# Side-chain swaps in an antibody against an ester cyclase

The target is an ester cyclase from Chloroflexota, possibly a single domain of the full protein. The site considered here spans helices, strands and loops, and mixes hydrophobic side chains with polar and charged ones.

Target sequence: MSTEDNKTLVRRWYEDFNQRNLTIVDELFTPDYVYHNPPTTLHGREEFKQFLSLYLTAFPDARFTVEGELAEGDLVASRSTLGGTHQGEFMGIPPTGKPVTVTGIAIDRIVDGKFVEGWLNFDALGMLQQLGVLPAPE

The binder is an antibody Fv, with residues numbered sequentially along each chain instead of by an antibody scheme.

Starting design: VH: EVQLVQSGAEVKKPGASVKVSCKASGYTFTDYNMHWVRQAPGQGLEWIGGISPYFGFAVYRRKFQGRVTMTADTSTSTVYMELSSLRSEDTAVYYCARNHGYRDGGVWGQGTLVTVSS VL: DVQVTQSPSSLSASVGDRVTITCRSSQSAKGIFGFILLSWYLHKPGKAPQLLIYEASKRASGVPDRFSGSGSGTDFTLTISSLQPEDFATYYCMQRHFPRLTFGQGTKVEIK

The predicted pose of the binder on its target:
Amino acid sequence: MSTEDNKTLVRRWYEDFNQRNLTIVDELFTPDYVYHNPPTTLHGREEFKQFLSLYLTAFPDARFTVEGELAEGDLVASRSTLGGTHQGEFMGIPPTGKPVTVTGIAIDRIVDGKFVEGWLNFDALGMLQQLGVLPAPE
Amino acid sequence: EVQLVQSGAEVKKPGASVKVSCKASGYTFTDYNMHWVRQAPGQGLEWIGGISPYFGFAVYRRKFQGRVTMTADTSTSTVYMELSSLRSEDTAVYYCARNHGYRDGGVWGQGTLVTVSS
Amino acid sequence: DVQVTQSPSSLSASVGDRVTITCRSSQSAKGIFGFILLSWYLHKPGKAPQLLIYEASKRASGVPDRFSGSGSGTDFTLTISSLQPEDFATYYCMQRHFPRLTFGQGTKVEIK
Repeated sequence: MSTEDNKTLVRRWYEDFNQRNLTIVDELFTPDYVYHNPPTTLHGREEFKQFLSLYLTAFPDARFTVEGELAEGDLVASRSTLGGTHQGEFMGIPPTGKPVTVTGIAIDRIVDGKFVEGWLNFDALGMLQQLGVLPAPE
Repeated sequence: EVQLVQSGAEVKKPGASVKVSCKASGYTFTDYNMHWVRQAPGQGLEWIGGISPYFGFAVYRRKFQGRVTMTADTSTSTVYMELSSLRSEDTAVYYCARNHGYRDGGVWGQGTLVTVSS
Repeated sequence: DVQVTQSPSSLSASVGDRVTITCRSSQSAKGIFGFILLSWYLHKPGKAPQLLIYEASKRASGVPDRFSGSGSGTDFTLTISSLQPEDFATYYCMQRHFPRLTFGQGTKVEIK
């Protein structure tokens, strides 16, 4: 209920992701969870699990570092850095073996101790450039 | 060479279930998602769902939700699609496919004819 | 849900004809990396679908120059500049909208 309780849930989420404990999604996320990663919207907890498996297939060593958090009402905003090595297919891109480091901001809505809706924006251009899929701008 | 080899044709009665297999070779099985697509006689291609073999997570087209289950066996590099409560409309050729629609094209299995008849 | 509509549903043509097939989507085909996730497939009875065009306009490996694709946003076109005997088949557009895929209903190209 408190903003500090909500921040604690978000930190627990990142910790469990970093340890590959995806069963936490069944525990902490509502079945009708909605996830926004423009232009993509995922509907339901099961689609979100498939999305997470995409990242972990591609970056088996993926690790988030939470750089900062703000909370107000039922929302938590987190600034984070994702590091990993591209070892599997990622959205049609064959493995490159290259390391990536990208930053992002997530907003999570938490109601009664459960994640009900989430928003992510991240440095997709930076990721593609680090993977060698797009050249650096002139 | 990447290959997807599917199980043989099946004949089923309405109300039964069918389980089609797709064995992958020539690549690291857990590195790629796998999709299932079907074509009924006189109809177009229809996506059924997809699975991440590493975690076994699947997403299904809403039309099939509750009747389809996709699983993966990493020890044999094989994905399965099981469709239950079969109807005559489920008569189709069922395909598995990898890398669907991006860059060098998908790798497709040879197809499995499933016939549902009374 | 993404809906993808092809036009026409079928057409009759002669060898040497220019053929144009259109594909319209209910949602932009632009993915999170800015790529256009619209592809074209050729499908003949008894064979698996064959990729012709990816990213709306890029030919897959081994696909002849007579096949071209164009378009952006929600409207896309496959063009066969000079139809050959082996081109009589059914053509599909397909949009990837992770985690889902959607095929158009198909366009059958028949010999006149």

All structures and binding outcomes here are computed, and none is measured. Each step makes one or more swaps in the best design so far and compares the variant with it.

## Step 1: light-chain I32W/F98H

Is light-chain I32W/F98H a good idea or a bad idea for binding?

Prediction: A bad idea; computed binding drops. The swaps put a bulky indole in CDR-L1 and a more polar ring in CDR-L3. Neither this variant nor the start can be placed reliably on the target, so contacts cannot explain the loss.

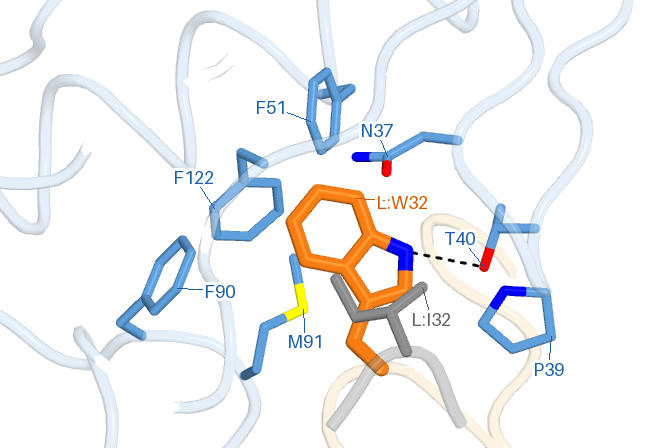
Light-chain I32W is shown with the old side chain in gray, the new one in orange, and target residues including Thr40, Phe51 and Met91 in blue. The close-ups each come from a single predicted structure, whose polar contacts are dashed; the text counts only contacts that most of the models share.

## Step 2: light-chain I32S/F98V

Does the light-chain I32S/F98V variant bind more tightly than the start?

Prediction: No; modelled binding is weaker. Both side chains shrink, which may remove useful hydrophobic surface, but the binding geometry is uncertain and neither swap can be blamed separately.

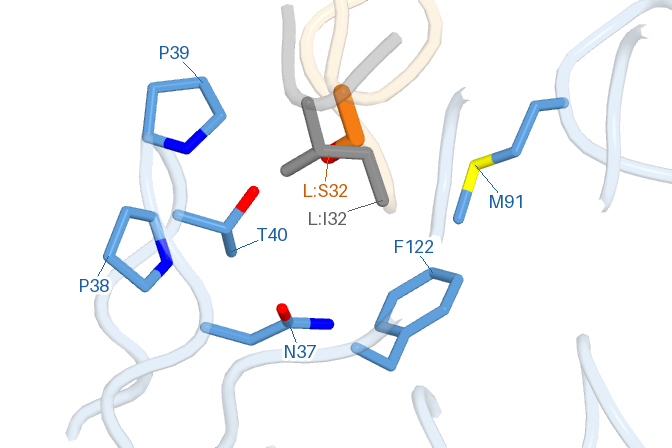
Light-chain I32S is shown near target Asn37, Pro39, Thr40 and Met91.

## Step 3: light-chain H97R

Is light-chain H97R something I would regret ordering?

Prediction: Probably; binding is expected to worsen. This CDR-L3 position gains a long, positively charged side chain. With no dependable structure of the complex, the cause of the loss stays open.

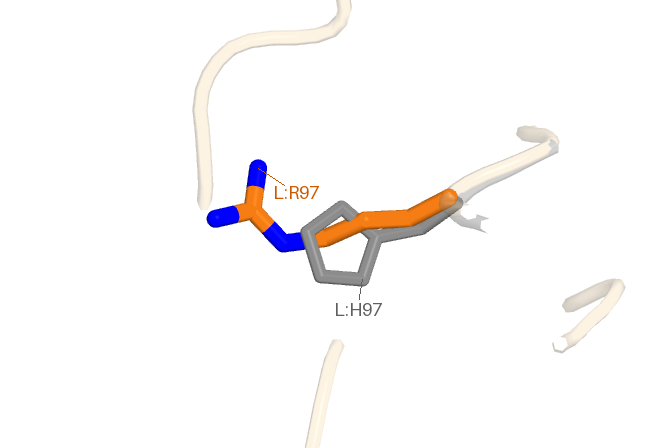
Light-chain H97R is shown with the old binder laid onto the new pose and no target residue close enough to draw.

## Step 4: heavy-chain F57H

Heavy-chain F57H: good or bad for binding?

Prediction: Bad; predicted affinity falls. Histidine keeps a ring in CDR-H2 but is smaller and more polar than phenylalanine. The position may prefer a hydrophobic ring, though there are no trustworthy contacts to compare.

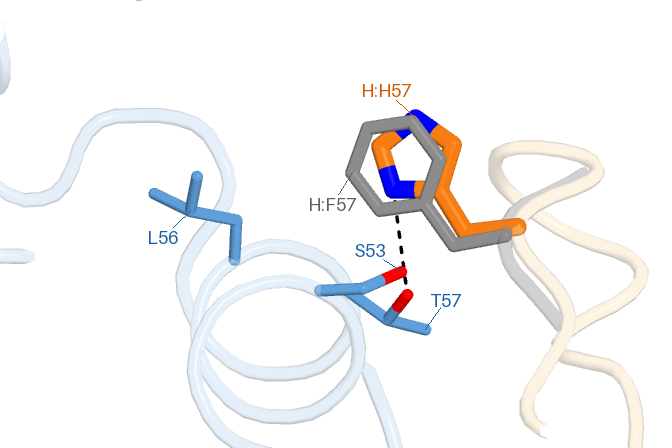
Heavy-chain F57H is shown near target Ser53, Leu56 and Thr57, with the old binder laid onto the new pose.

## Step 5: heavy-chain V59R

Does heavy-chain V59R tighten binding to the target?

Prediction: No; computed binding weakens. A compact hydrophobic residue in CDR-H2 becomes long and charged. Size or charge could be responsible, but the antibody's placement is too uncertain to tell.

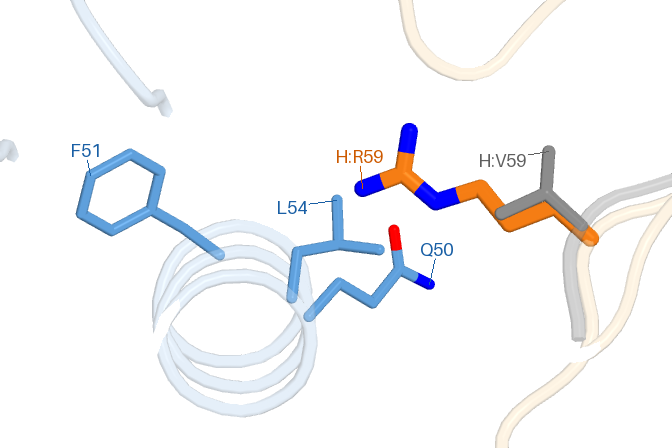
Heavy-chain V59R is shown near target Gln50, Phe51 and Leu54, with the old binder superimposed on the new pose.

## Step 6: heavy-chain F55Y / light-chain F33V

Would I regret ordering heavy-chain F55Y with light-chain F33V?

Prediction: Probably; modelled binding gets worse. CDR-H2 gains a hydroxyl while CDR-L1 loses an aromatic ring. The complex remains poorly defined, and the two effects cannot be separated.

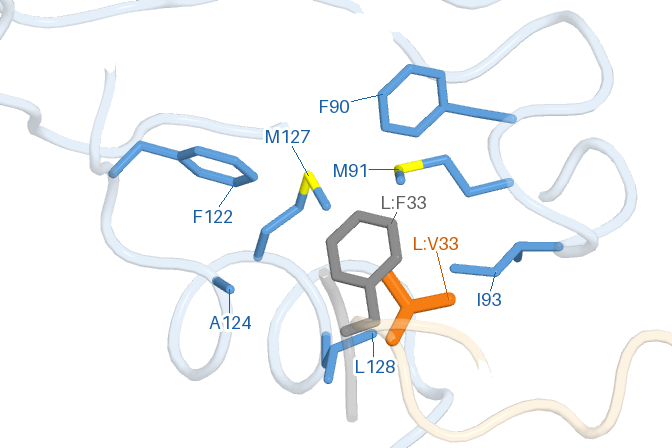
Light-chain F33V is shown among target Phe90, Met91, Ile93, Phe122 and Leu128.

## Step 7: light-chain I32L

Is light-chain I32L a good idea or a bad one?

Prediction: Neither, really; predicted binding holds steady. Leucine matches isoleucine in size and hydrophobicity, which plausibly makes it an even trade. There is still no reliable placement, and the start remains the best design so far.

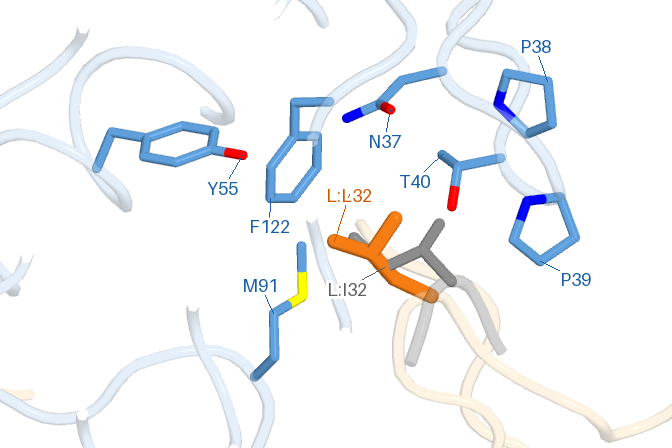
Light-chain I32L is shown near target Asn37, Thr40, Tyr55 and Met91.

## Step 8: heavy-chain D31A

Does the heavy-chain D31A variant bind more tightly than the best design so far?

Prediction: Yes, it is predicted to bind more tightly. The complex is now well defined, and Ala31 in CDR-H1 forms a backbone-to-backbone hydrogen bond with target Glu89.

That bond needs no particular side chain. A reasonable inference is that aspartate repels the target's glutamate, whereas small, neutral alanine lets the backbones approach. D31A is carried forward.

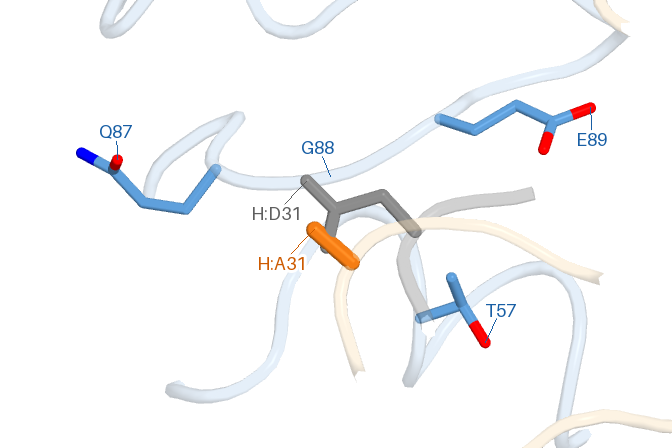
Heavy-chain D31A is shown near target Thr57, Gln87, Gly88 and Glu89.

## Step 9: heavy-chain H100R

As far as binding goes, would I regret heavy-chain H100R?

Prediction: Probably; computed affinity declines. In CDR-H3, histidine only grazes target Glu89 and Gly92, and arginine just brushes Gly92 and Pro94. Elsewhere, heavy-chain Tyr102 loses its packing against target Ile93, as does light-chain Phe98 against target Gln50. The longer side chain may unsettle the interface while adding little of its own.

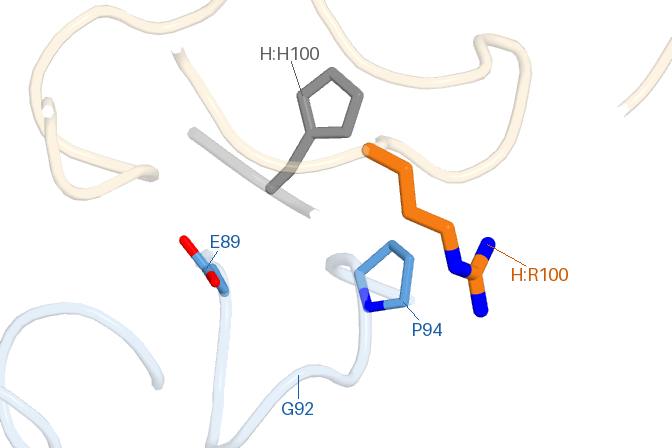
Heavy-chain H100R is shown beside target Glu89, Gly92 and Pro94.

## Step 10: light-chain F35W

Light-chain F35W: good idea or bad idea?

Prediction: A bad idea; modelled binding drops sharply. Phe35 in CDR-L1 rests against target Leu128 and Val133, but with tryptophan the antibody no longer has a dependable position on the target. This hydrophobic patch probably fits a phenyl ring and lacks room for an indole.

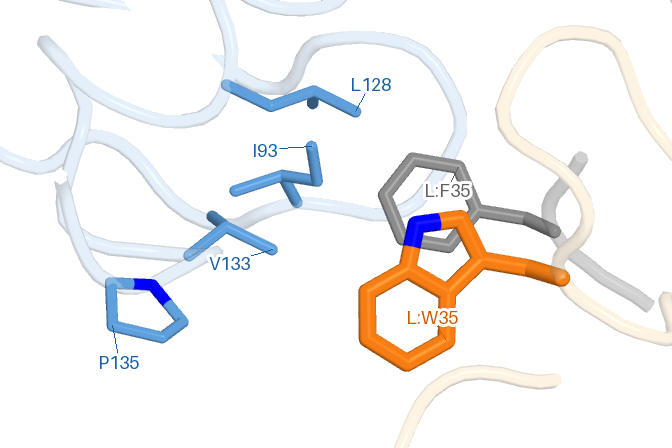
Light-chain F35W is shown near target Ile93, Leu128, Val133 and Pro135.

## Step 11: light-chain H97R/P99L

Does light-chain H97R/P99L bind more tightly than the best design so far?

Prediction: Yes, predicted binding is far tighter. In CDR-L3, His97 has no steady target partner, whereas Arg97 forms a salt bridge with target Glu47 and a hydrogen bond to the backbone of target Thr41. Leu99 keeps proline's packing against target Gln50 and adds a hydrogen bond to it from its own backbone, plausibly because leucine has the amide hydrogen that proline lacks.

Packing also appears between heavy-chain Tyr54 and target Pro60, heavy-chain Phe57 and target Gln50, and light-chain Lys30 and target Pro39.

H97R alone is unfavorable in step 3, so arginine may need Leu99, heavy-chain Ala31 or both to reach its partners. The credit belongs to the pair, and both swaps are carried forward.

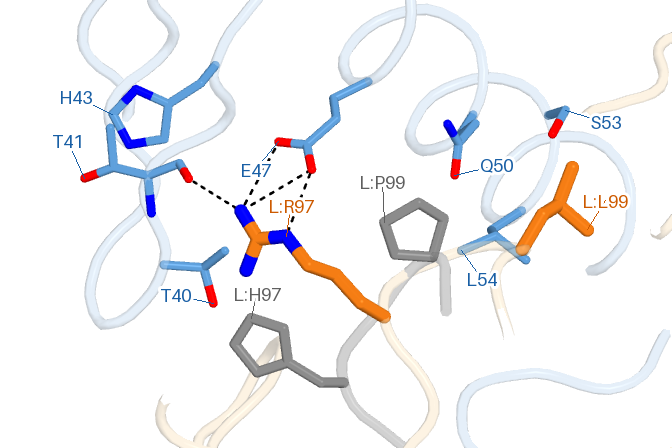
Light-chain H97R/P99L is shown with target Thr41, Glu47, Gln50 and Leu54.

## Step 12: light-chain R96L

Is light-chain R96L a swap I would regret?

Prediction: Not really; computed binding is about the same. Arg96 in CDR-L3 has a salt bridge to target Glu89, while leucine finds no lasting contact. Light-chain Phe33 gains packing with target Met91, but heavy-chain Tyr102 loses target Ile93, and light-chain Phe35 loses target Ile93 and Leu128.

The bridge may be worth little overall, since pairing charges costs them some hydration. With no gain from the swap, Arg96 stays.

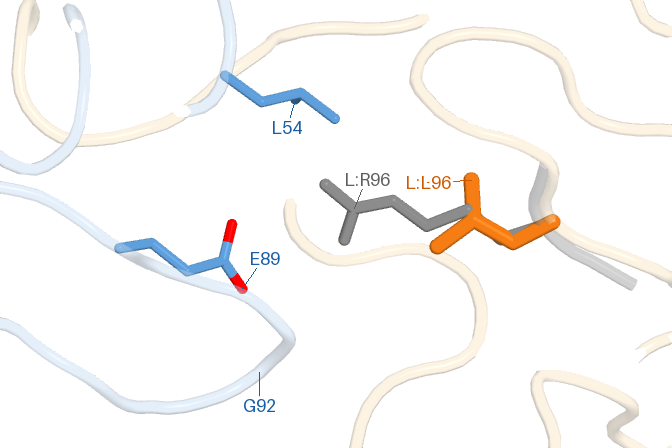
Light-chain R96L is shown near target Leu54, Glu89 and Gly92.

## Step 13: light-chain F98L

Is light-chain F98L good or bad for binding?

Prediction: Good; predicted affinity rises. Phe98 in CDR-L3 lies against target Thr40, Leu42, Glu47, Gln50, Phe51 and Leu54. Leucine keeps all of these except Thr40, and light-chain Phe33 gains packing with target Met91.

A smaller, more adaptable hydrophobic side chain may sit more comfortably between the target's strand and helix, though the contacts alone do not establish this. F98L is carried forward.

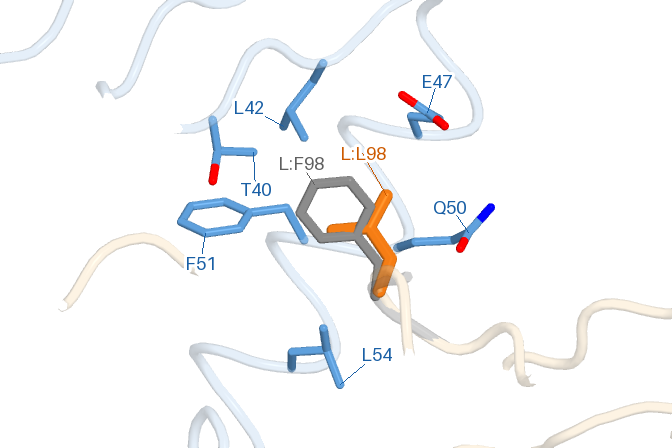
Light-chain F98L is shown among target Leu42, Glu47, Gln50, Phe51 and Leu54.

## Step 14: heavy-chain Y54L / light-chain I32W

Does combining heavy-chain Y54L with light-chain I32W give tighter binding?

Prediction: No, modelled binding is essentially unchanged. Heavy-chain Tyr54 leans on target Pro60, whereas leucine only skims Leu56, Thr57 and Pro60. Light-chain Trp32 keeps isoleucine's contacts with target Thr40, Phe51 and Met91, gives up Phe90, and adds Leu42 and Asn37, including a hydrogen bond to the Asn37 backbone.

Nearby, light-chain Phe35 trades target Val133 for Met91, and light-chain Phe33 loses target Ile93. Gains and losses may cancel, and neither swap is kept.

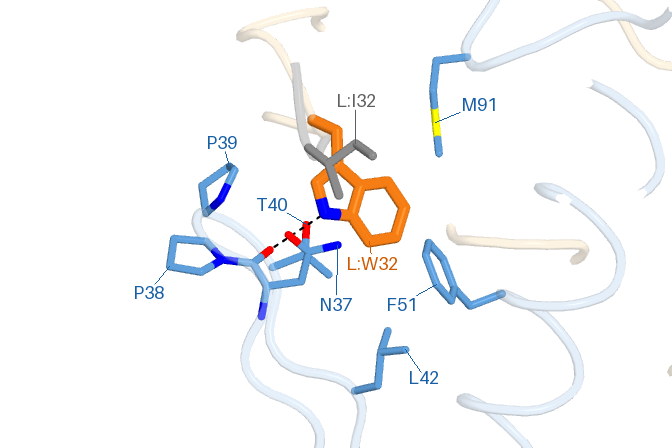
Light-chain I32W is shown with target Asn37, Thr40, Leu42, Phe51 and Met91.

## Step 15: light-chain L99I

Would I regret ordering light-chain L99I?

Prediction: Not really; binding is expected to stay level. Both residues pack against target Gln50 and Leu54 and hydrogen-bond to Gln50 through their backbone, which probably explains the tie. Light-chain Ile32 gains contact with target Asn37, while heavy-chain Asn99 loses its hydrogen bond to target Glu89 and light-chain Phe35 leaves target Val133. Leucine is retained.

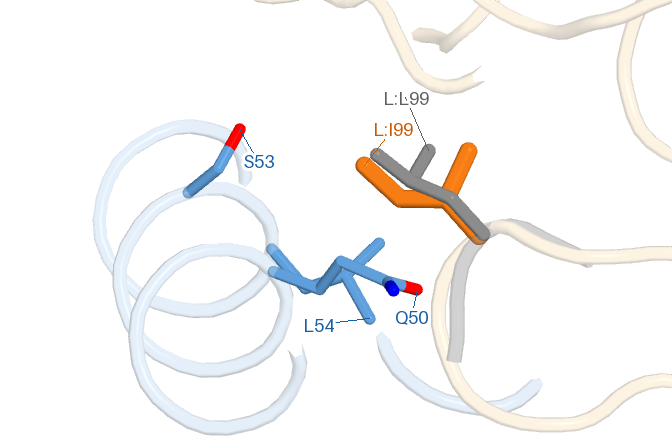
Light-chain L99I is shown beside target Gln50, Ser53 and Leu54.

## Step 16: heavy-chain Y54E / light-chain R100L

Heavy-chain Y54E with light-chain R100L: good idea or bad idea?

Prediction: A bad idea; computed binding drops. Glutamate gives up tyrosine's packing against target Pro60 and finds no stable replacement. Light-chain position 100 hardly reaches target Gln50 with either side chain.

Heavy-chain Asn99 loses its hydrogen bond to target Glu89, and light-chain Ile32 and Phe33 lose target Phe90 and Ile93 respectively, although light-chain Phe35 gains target Met91. Both swaps make the binder more negative, which may suit this glutamate-bearing site poorly, but neither is tested alone. The pair is not kept.

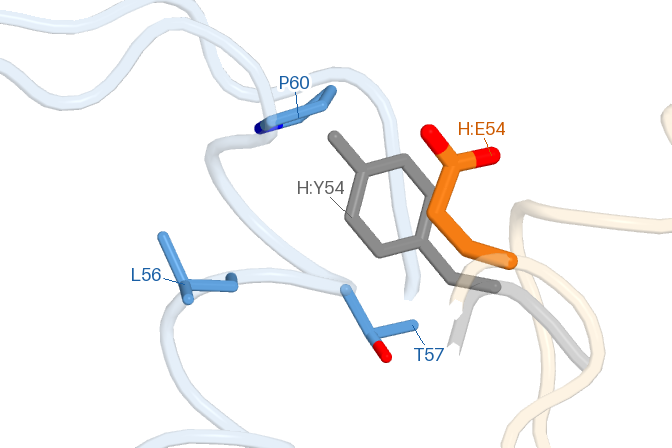
Heavy-chain Y54E is shown near target Leu56, Thr57 and Pro60.

## Step 17: light-chain G31L

Does the light-chain G31L variant bind more tightly than the best design so far?

Prediction: No, predicted binding hardly moves. In CDR-L1, glycine lightly touches target Pro39 and Thr40, and leucine adds only a glancing contact with Met91. Light-chain Ile32 gains a backbone hydrogen bond to target Thr40, while light-chain Lys30 and Phe33 lose their packing with target Pro39 and Met91 respectively. The extra bulk seems tolerated but unproductive, and glycine stays.

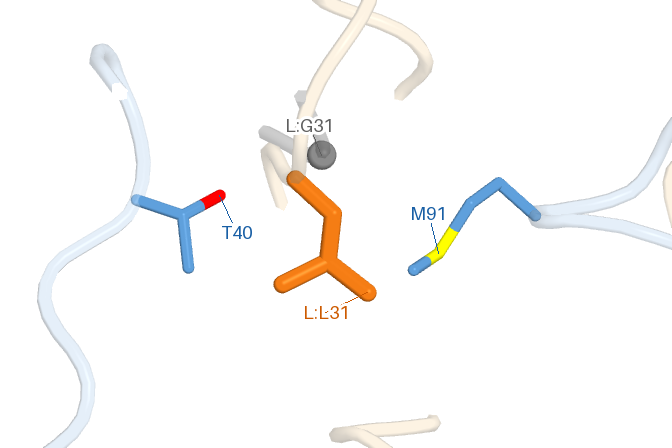
Light-chain G31L is shown near target Thr40 and Met91.

## The design with heavy-chain D31A and light-chain H97R/F98L/P99L

The best design overall is the variant from step 13. It is predicted to bind far better than the start, with a confidently modelled interface.

Final sequence: VH: EVQLVQSGAEVKKPGASVKVSCKASGYTFTAYNMHWVRQAPGQGLEWIGGISPYFGFAVYRRKFQGRVTMTADTSTSTVYMELSSLRSEDTAVYYCARNHGYRDGGVWGQGTLVTVSS VL: DVQVTQSPSSLSASVGDRVTITCRSSQSAKGIFGFILLSWYLHKPGKAPQLLIYEASKRASGVPDRFSGSGSGTDFTLTISSLQPEDFATYYCMQRRLLRLTFGQGTKVEIK

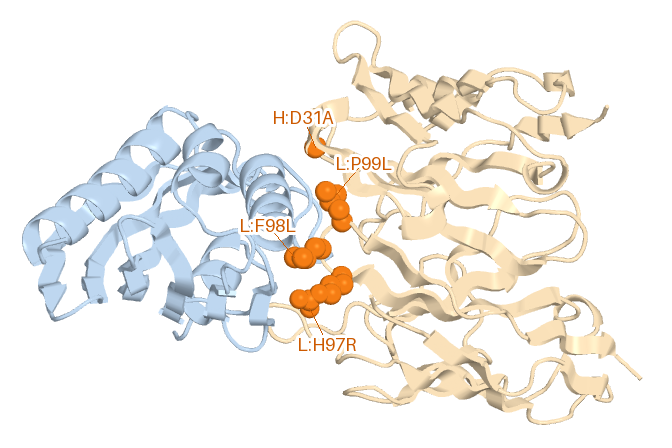
The whole complex is shown with the target in pale blue, the binder in pale orange, and side chains that differ from the start as orange spheres.

## What this target wants from a binder

The predictions favor a hydrophobic center supplied by the light chain. Its Ile32, Phe33, Phe35 and Leu37 cover the target surface around Phe90, Met91, Ile93 and Leu128. Light-chain position 98 prefers leucine to phenylalanine against target Leu42, Phe51 and Leu54.

Polar contacts surround that center. Light-chain Arg97, reaching target Glu47 and Thr41, is favored together with leucine or isoleucine at light-chain position 99, whose backbone bonds to target Gln50. Beside target Glu89, heavy-chain position 31 does better small and neutral. Heavy-chain Asn99 and light-chain Arg96 also engage Glu89, though the salt bridge appears dispensable. The aromatic heavy-chain Tyr54, Phe55 and Phe57 line the target from Lys49 to Pro60.

The predictions argue most strongly against tryptophan at light-chain position 35. They also disfavor arginine at heavy-chain position 100 and, in the starting design, heavy-chain F57H, heavy-chain V59R and light-chain H97R alone. Shrinking light-chain Ile32 or Phe33, or making heavy-chain position 54 acidic, also calls for caution, although that evidence comes only from paired swaps.